The problem at this site is one of mixed chemistry on a small surface. The target, a glutaredoxin family protein from Mycobacteriales, presents a loop (R9, P10, G11, C12) that runs into a helix carrying G13, Q14, L16, A17, Q20 and R24. Beside these lie a hydrophobic patch formed by V41, V44 and L52, and a further edge at Y65, R66 and H67. A binder has to cover the greasy patches, pair with exposed backbone, and cope with the positive charges of R9 and R24. No binding experiment stands behind what follows: the structures are computed, and so is every effect on binding.

Target sequence: MPEITVYGRPGCGQCLATTQHLTRRGVPHAYVDVSADPAGVEVVTSLGYQALPVVVAGDVHWSGYRHTRLQRLAEIHATCPDLAVLEPAAIDYLAGDPDA

The starting binder is a 94-residue minibinder, and it serves as the first baseline.

Starting binder sequence: KLSRRERRARKKFNRLFRKLSRLLAEIASDPDLAKIVERVRSVLEVVEAFISGRGSSYVSKDGIRPKDYFDEELVEDLIDRMEDLIEEIERRLQ

This is the structural model for those sequences.
């Protein structure tokens, strides 16, 4: 499972909901507080996003609370915990959400 | 029609927030319920952010600012979480 990073800020509802979802599902993740880390703002904006949270999982990324994507990410983690890189089929499954 | 559904969800959301907040005050000092209390505090932190217009956040080179956001899918998930906690607390207090 590649490192999952959540870019967010304190007090942001969707940011809290995202990290709590991943924690409830037992999915390890890093959290970057972009209000305290200008490099985090650079990552978010360079990916083309204008709103938090932004989730990055290897080559896949999205903005906002994405229930289906979080469920699929947790499913992949439970199935393939030892893989350091997402397989192409897993990337397609994770990114197949029409809201992506 | 979508506006009616949204209004009902907001009303239920606020009602559950108030009820769970009252239950939290009742159980906060009980060491036997410490894990439930932690779960309640976590969900109420999220719900409070949405009620206060901090559901999302804008980010740009100009700065970071709160953004009012009310997503129906997320709100239903939060409602479910609050309802489950209320039921669990009431069972433990029987």
């Amino acid at each position: 499972m590649p490192e999952i990073t959540v870019y967010g800020r304190p007090g942001c509802g969707q940011c809290l909901a995202t990290t709590q979802h991943l924690t409830r599902r037992g999915v390890p993740h890093a959290y970057v507080d972009v209000s305290a880390d200008p490099a985090g703002v650079e990552v978010v904006t360079s990916l083309g996003y204008q709103a938090l949270p932004v989730v990055v999982a290897g080559d896949v990324h999205w903005s906002g609370y994405r229930h289906t994507r979080l469920q699929r990410l947790a499913e992949i983690h439970a199935t393939c915990p030892d893989l350091a890189v997402l397989e192409p089929a897993a990337i397609d499954y994770l990114a197949g959400d029409p809201d992506a | 029609k979508l506006s009616r559904r949204e209004r009902r969800a907001r009303k239920k959301f606020n009602r559950l927030f108030r009820k769970l907040s009252r239950l939290l005050a009742e159980i906060a000092s009980d060491p036997d319920l410490a894990k439930i209390v932690e779960r309640v505090r976590s969900v109420l932190e999220v719900v409070e952010a949405f009620i206060s217009g901090r559901g999302s956040s804008y980010v740009s080179k100009d700065g970071i600012r709160p953004k009012d956001y009310f997503d129906e899918e997320l709100v239903e998930d939060l409602i479910d979480r609050m309802e489950d906690l209320i039921e669990e607390i009431e069972r433990r207090l029987q």

In its modelled complex, helix 2 of the binder sets E45, V46 and F50 against the target helix. A loop and strand, R54 to V59, run along the target's G11–Q14 and Q50–L52, largely through backbone hydrogen bonds. Helix 3 supplies L74, D77 and R81, which reach A17, Y65, Q20 and R24.

The first design carries G55->S in the binder's loop, where G55 pairs backbone to backbone with target Q14. Predicted affinity is essentially unchanged, and the baseline stands. S55 keeps the same backbone pairing, and its added hydroxyl finds no partner on the target, which probably explains the neutral result.

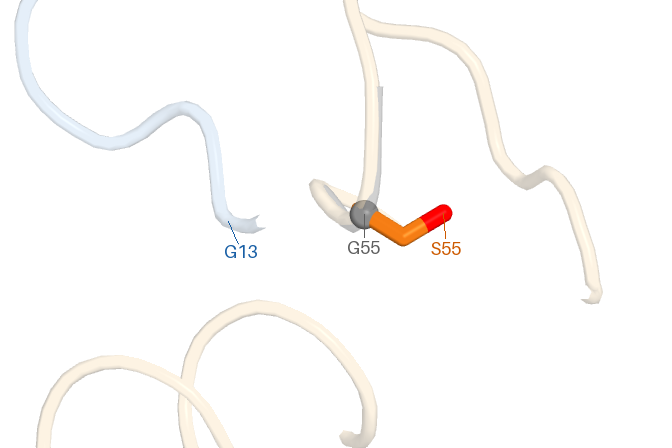
Close-up of G55->S near target G13, with the old side chain in gray, the new one in orange and the target's residues in blue. Throughout, dashed lines are the polar contacts of just the one model drawn; some don't hold up in repeat predictions, and the text doesn't count them.

The next design combines A49->L and R81->W. A49, on helix 2, only just reaches target G11 and G13. R81, on helix 3, hydrogen-bonds to target Q20 and lies along R24, despite the like charge. The pair brings a predicted loss, so the baseline is kept. L49 now covers G11, C12 and G13, but binder R54 gives up its hydrogen bond to the G11 backbone. W81 still lies against R24 but no longer bonds to Q20. Loss of these polar contacts may outweigh the added hydrophobic surface, though the two substitutions cannot be separated.

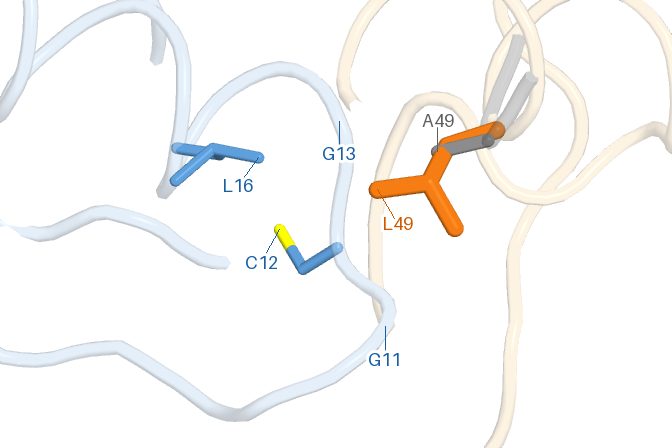
Close-up of A49->L with target residues G11, C12, G13 and L16.

E45->V and V59->Y are then made together. E45 rests on target L16 from helix 2. V59, on strand 1, is buried among target V41, V44, Q50, A51 and L52, and its backbone pairs with that of Q50. The predicted effect is strongly negative, and the baseline is unchanged. The model places neither new residue reliably, so there are no contacts from which to explain the loss or to divide it between the two positions.

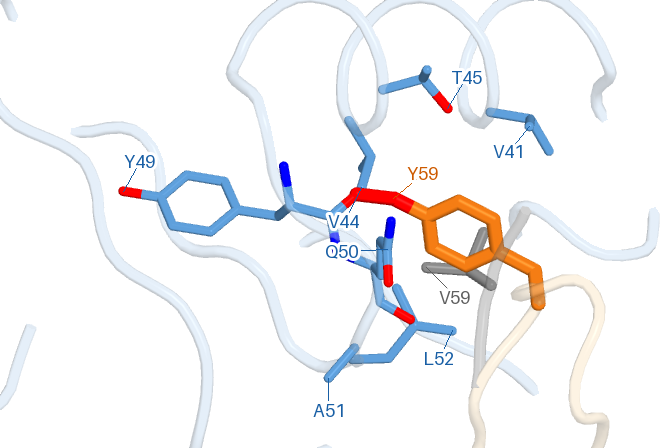
Close-up of V59->Y with target residues V41, V44, T45, Y49, Q50, A51 and L52.

Another design pairs R54->L with I64->T. The side chain of R54 hydrogen-bonds to the backbone of target G11, while its own backbone pairs with G13. I64, on strand 2, covers R9, V34 and S35 of the target. Predicted affinity falls steeply, and the baseline remains. Neither L54 nor T64 holds a steady contact, and the backbone pairing of binder G55 with Q14 also disappears. New hydrogen bonds from E73 and D77 on helix 3 do not compensate. Leucine cannot replace arginine's hydrogen bond, and threonine offers less hydrophobic surface than isoleucine; either could contribute.

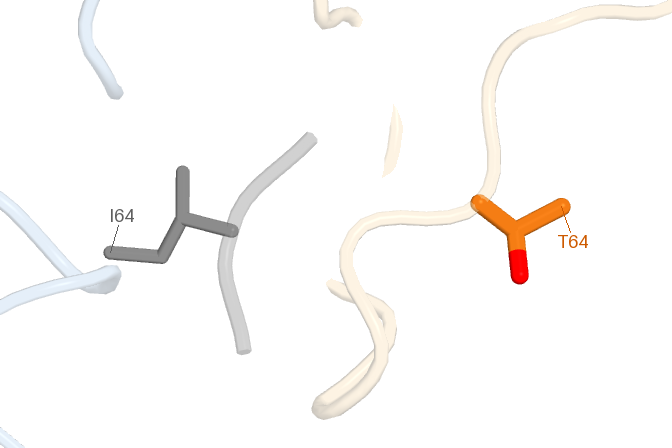
Close-up of I64->T, with the old binder laid onto the new pose and no target residue close enough to be drawn.

E45->I and V46->S alter neighbouring positions on helix 2. E45 touches target L16, and V46 covers both L16 and A17. The result is a large predicted loss, leaving the baseline as it was. The new residues have no reliably modelled position. Trading valine for small, polar serine opposite a leucine and an alanine is a plausible contributor, but E45->I may matter as well.

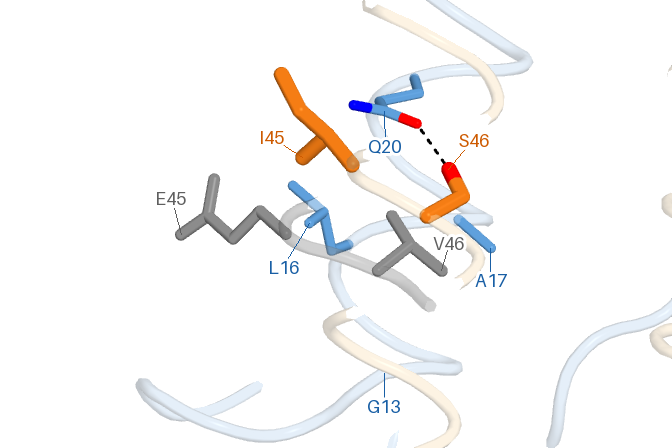
Close-up of V46->S and E45->I with target residues G13, L16, A17 and Q20.

R65->V and D71->P fall outside the main contact surface. R65, on strand 2, grazes target R9, and D71, in the loop before helix 3, has no steady contact. Together they give a predicted gain, and this design becomes the new baseline. P71 now rests on target Q14, taking over from binder Y69, and D77 gains a hydrogen bond to Y65. V65 touches nothing steadily. Removing R65 also takes a positive charge away from the neighbourhood of R9, which may help, but the share owed to each substitution is unknown.

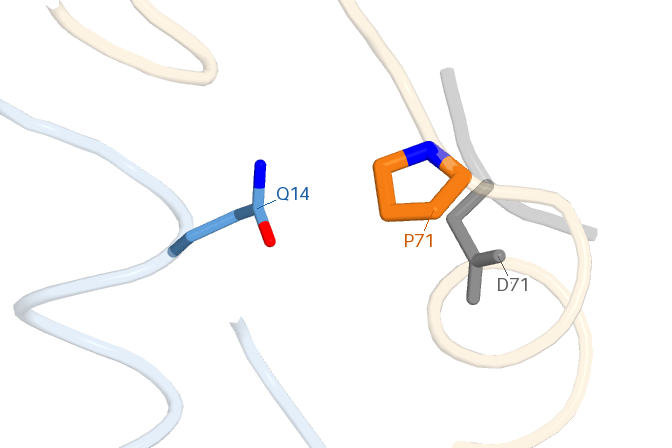
Close-up of D71->P with target residue Q14.

In this baseline V59 touches target Q50 and L52 and keeps its backbone pairing with Q50. The single substitution V59->P tests that position by itself. Predicted affinity drops sharply, and the design is not carried forward. P59 has no steady contact, and binder F50 and R54 also lose their hold on G13, Q14 and G11. Proline has no backbone N–H to offer, so it is likely to be a poor fit for a strand position that relies on backbone pairing.

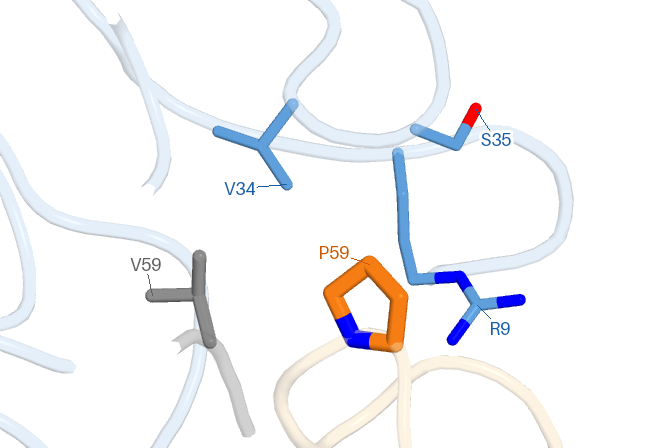
Close-up of V59->P, with the old binder laid onto the new pose, and target residues R9, V34 and S35.

V59->S, also made alone, keeps the backbone N–H but shortens the side chain and makes it polar. Again the predicted loss is large, and the baseline holds. S59 makes no steady contact; neighbouring Y58 moves against V41 and V44 instead, while F50 and R54 lose the same contacts as before. The likely reason is that serine gives the hydrophobic patch too little to hold.

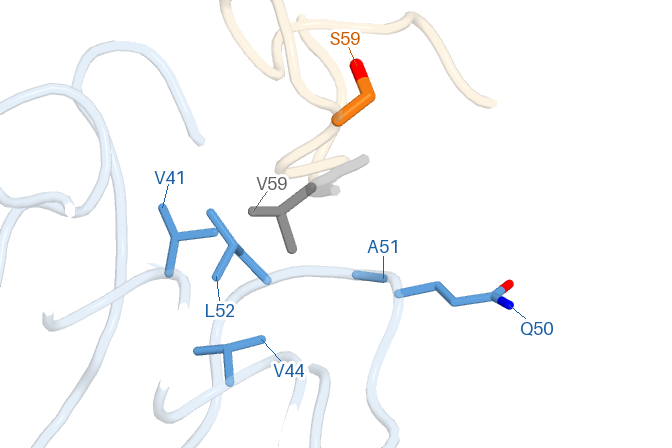
Close-up of V59->S with target residues V41, V44, Q50, A51 and L52.

R54->M and R81->V come next, replacing two arginines, one bonded to the backbone of target G11 and the other to Q20. The predicted effect is strongly negative, and the baseline is retained. M54 lies on G11 and preserves the backbone pairing with G13, but it cannot supply the lost side-chain hydrogen bond. V81 reaches nothing steadily. Both changes give up polar contacts, and the design does not show which one costs more.

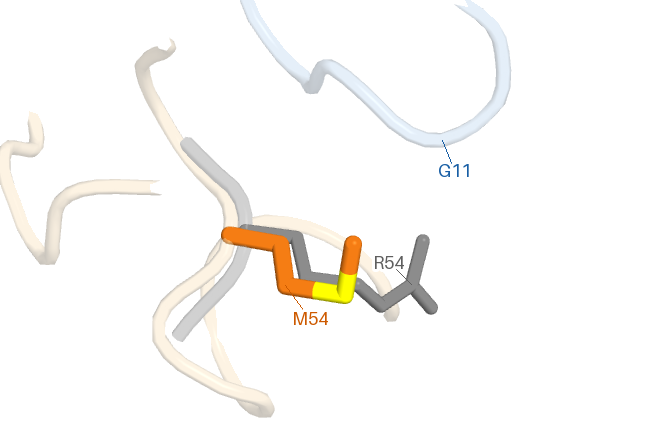
Close-up of R54->M with target residue G11.

S57->F changes a strand 1 residue whose backbone pairs with target L52 and whose small side chain touches R9 and L52. A predicted gain follows, and the design replaces the baseline. F57 keeps the backbone pairing and now covers R9, C12 and L52, while V59 regains contact with V44. The broad aromatic side chain probably buries more of this surface than serine can.

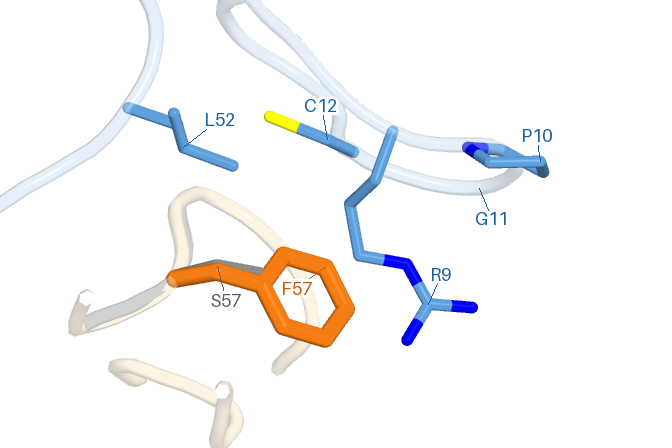
Close-up of S57->F with target residues R9, P10, G11, C12 and L52.

F57->D is now combined with Y69->N. F57 covers R9, C12 and L52; Y69, in the loop before helix 3, only just meets Q14. The design shows a predicted loss, and F57 stays in the baseline. D57 forms a salt bridge with R9 and keeps its backbone pairing, yet no longer touches C12. N69 makes a backbone hydrogen bond to Q14. The charge pair apparently does not repay the lost aromatic surface, although Y69->N may have some part in the result.

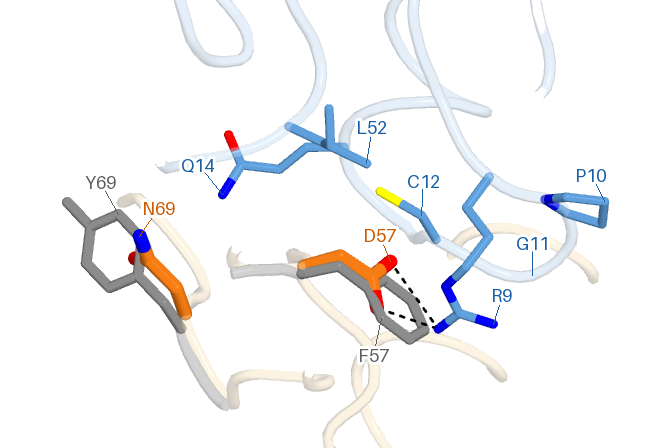
Close-up of F57->D and Y69->N with target residues R9, P10, G11, C12, Q14 and L52.

A49->F returns to helix 2, where the small A49 lies at the edge of target G11, C12 and G13. Made alone, it produces a predicted loss, and the baseline is not altered. F49 lies on G11, G13 and L16, so it has more to touch than alanine had. The contacts do not explain the loss; a side chain of this size may simply be too bulky here.

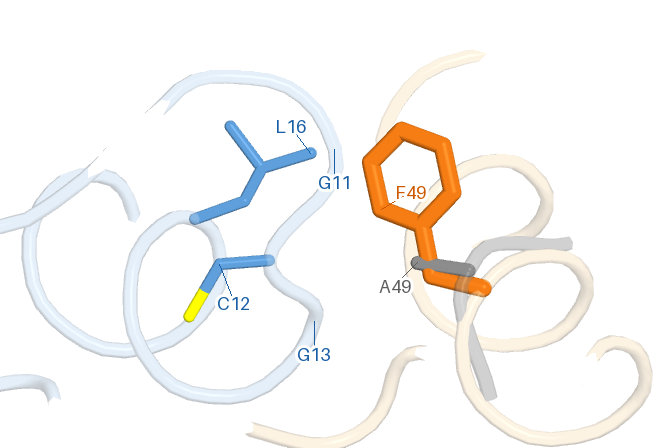
Close-up of A49->F with target residues G11, C12, G13 and L16.

F57->D appears again, this time with V59->I. V59 now lies against target V41, V44 and L52, with its backbone paired to Q50. Predicted affinity decreases greatly, and the baseline persists. D57 forms the same salt bridge with R9 as before, while I59 keeps its pairing but loses V41. Losing hydrophobic cover at both positions is a reasonable explanation, without showing how much either contributes.

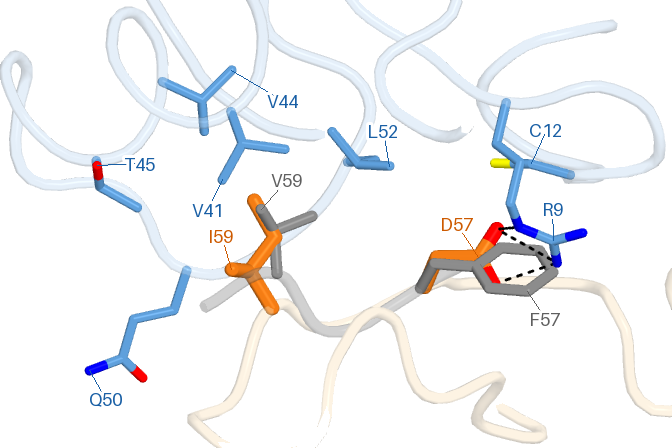
Close-up of F57->D and V59->I with target residues R9, C12, V41, V44, T45, Q50 and L52.

On helix 3, D77->G and R81->A remove two charged side chains. D77 hydrogen-bonds to target Y65 and H67 and lies against both; R81 bonds to Q20 and lies along R24. The outcome is a large predicted loss, and both original residues stay. The model gives no reliable position for G77 or A81. Neither replacement has a side chain able to hydrogen-bond, which probably matters, but the two effects are not resolved.

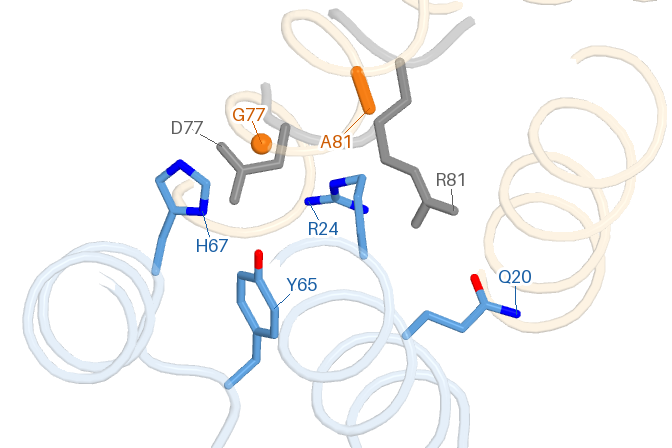
Close-up of D77->G and R81->A with target residues Q20, R24, Y65 and H67.

G55->S returns alongside F57->L. G55 still pairs with the backbone of Q14, and F57 still covers R9, C12 and L52. The predicted effect is strongly negative, so the baseline is untouched. L57 keeps R9 and C12 but loses its side-chain contact with L52, and the side-chain hydrogen bonds from R54 to G11 and from S56 to L52 vanish. Leucine is hydrophobic but lacks phenylalanine's flat aromatic face, a possible cause, though G55->S may also weigh in this setting.

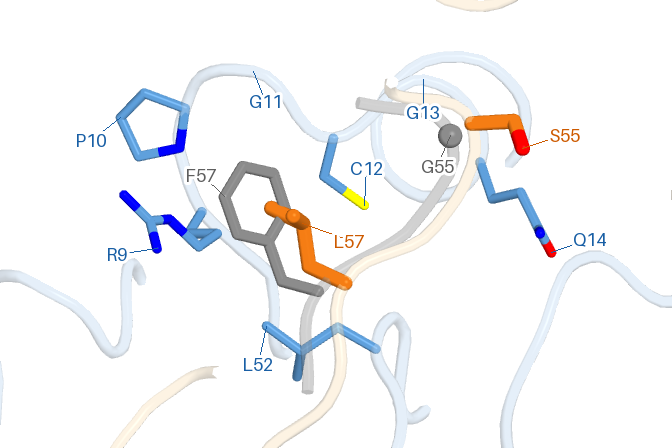
Close-up of F57->L and G55->S with target residues R9, P10, G11, C12, G13, Q14 and L52.

F57->V and V59->I reshape strand 1 at both of its outward-facing hydrophobic positions, F57 over R9, C12 and L52, and V59 over V41, V44 and L52. This too brings a large predicted loss, and neither is adopted. V57 retains only its backbone pairing. I59 holds the hydrophobic patch and even adds contacts, but R54 and G55 lose their backbone pairings with G13 and Q14. Valine is probably too small to replace phenylalanine; the part played by I59 is unclear.

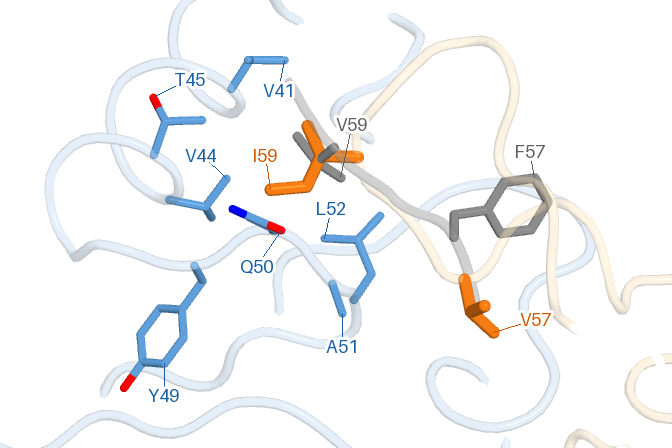
Close-up of V59->I and F57->V with target residues V41, V44, T45, Y49, Q50, A51 and L52.

V40->A and F50->L both lie on helix 2. V40 has no steady contact with the target, whereas F50 covers G13 and Q14. Predicted affinity is much the same, and the baseline is kept. L50 still touches G13 but not Q14, and A40 touches nothing. A leucine may supply enough hydrophobic surface here, unless the two substitutions offset each other.

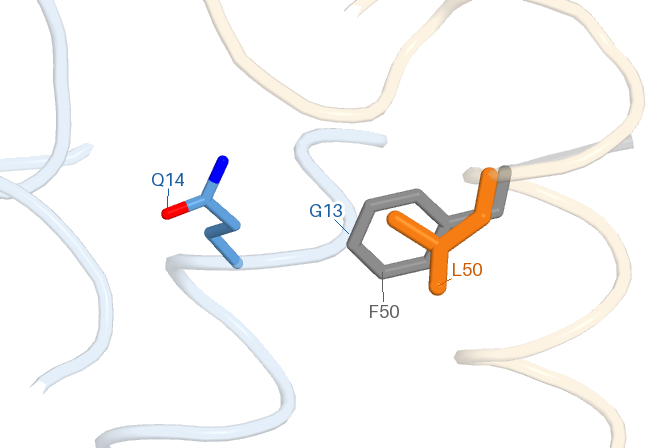
Close-up of F50->L with target residues G13 and Q14.

The best design is therefore the starting binder with R65->V, D71->P and S57->F, and its predicted gain over the start is large.

Final binder sequence: KLSRRERRARKKFNRLFRKLSRLLAEIASDPDLAKIVERVRSVLEVVEAFISGRGSFYVSKDGIVPKDYFPEELVEDLIDRMEDLIEEIERRLQ

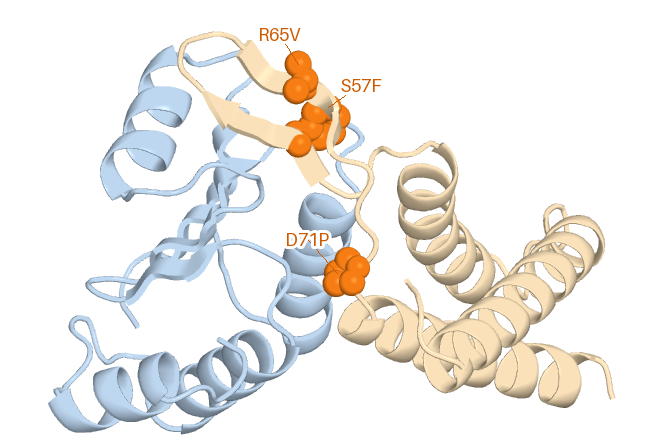
The whole final complex, with the target in pale blue, the binder in pale orange and the side chains that differ from the start as orange spheres.

The predictions favor a binder that treats this target as a hydrophobic surface framed by backbone and polar partners. Position 59 carries much of the interface and wants valine: proline and serine each cost heavily alone, while tyrosine and isoleucine appear only in losing combinations. Position 57 favors phenylalanine over the original serine; aspartate, leucine and valine all fare worse in combinations, even when aspartate gains a salt bridge with target R9. Position 49 is best left small, since phenylalanine alone is unfavorable and leucine fails alongside another change. At position 50 a large hydrophobic residue seems sufficient, with leucine about as good as phenylalanine in a paired test.

Polar anchors deserve equal care. R54 to the G11 backbone, R81 to Q20, and D77 to Y65 and H67 are each lost only in designs that do worse, so keeping them is prudent, although no substitution there was tested alone. The same doubt applies to E45, V46 and I64, which cover L16, A17 and the V34–S35 edge. Proline at 71 and valine at 65 are favored as a pair. What to avoid, on these predictions, is breaking strand pairing near Q50, placing small or polar side chains against V41, V44 and L52, and assuming that more contact always means tighter binding.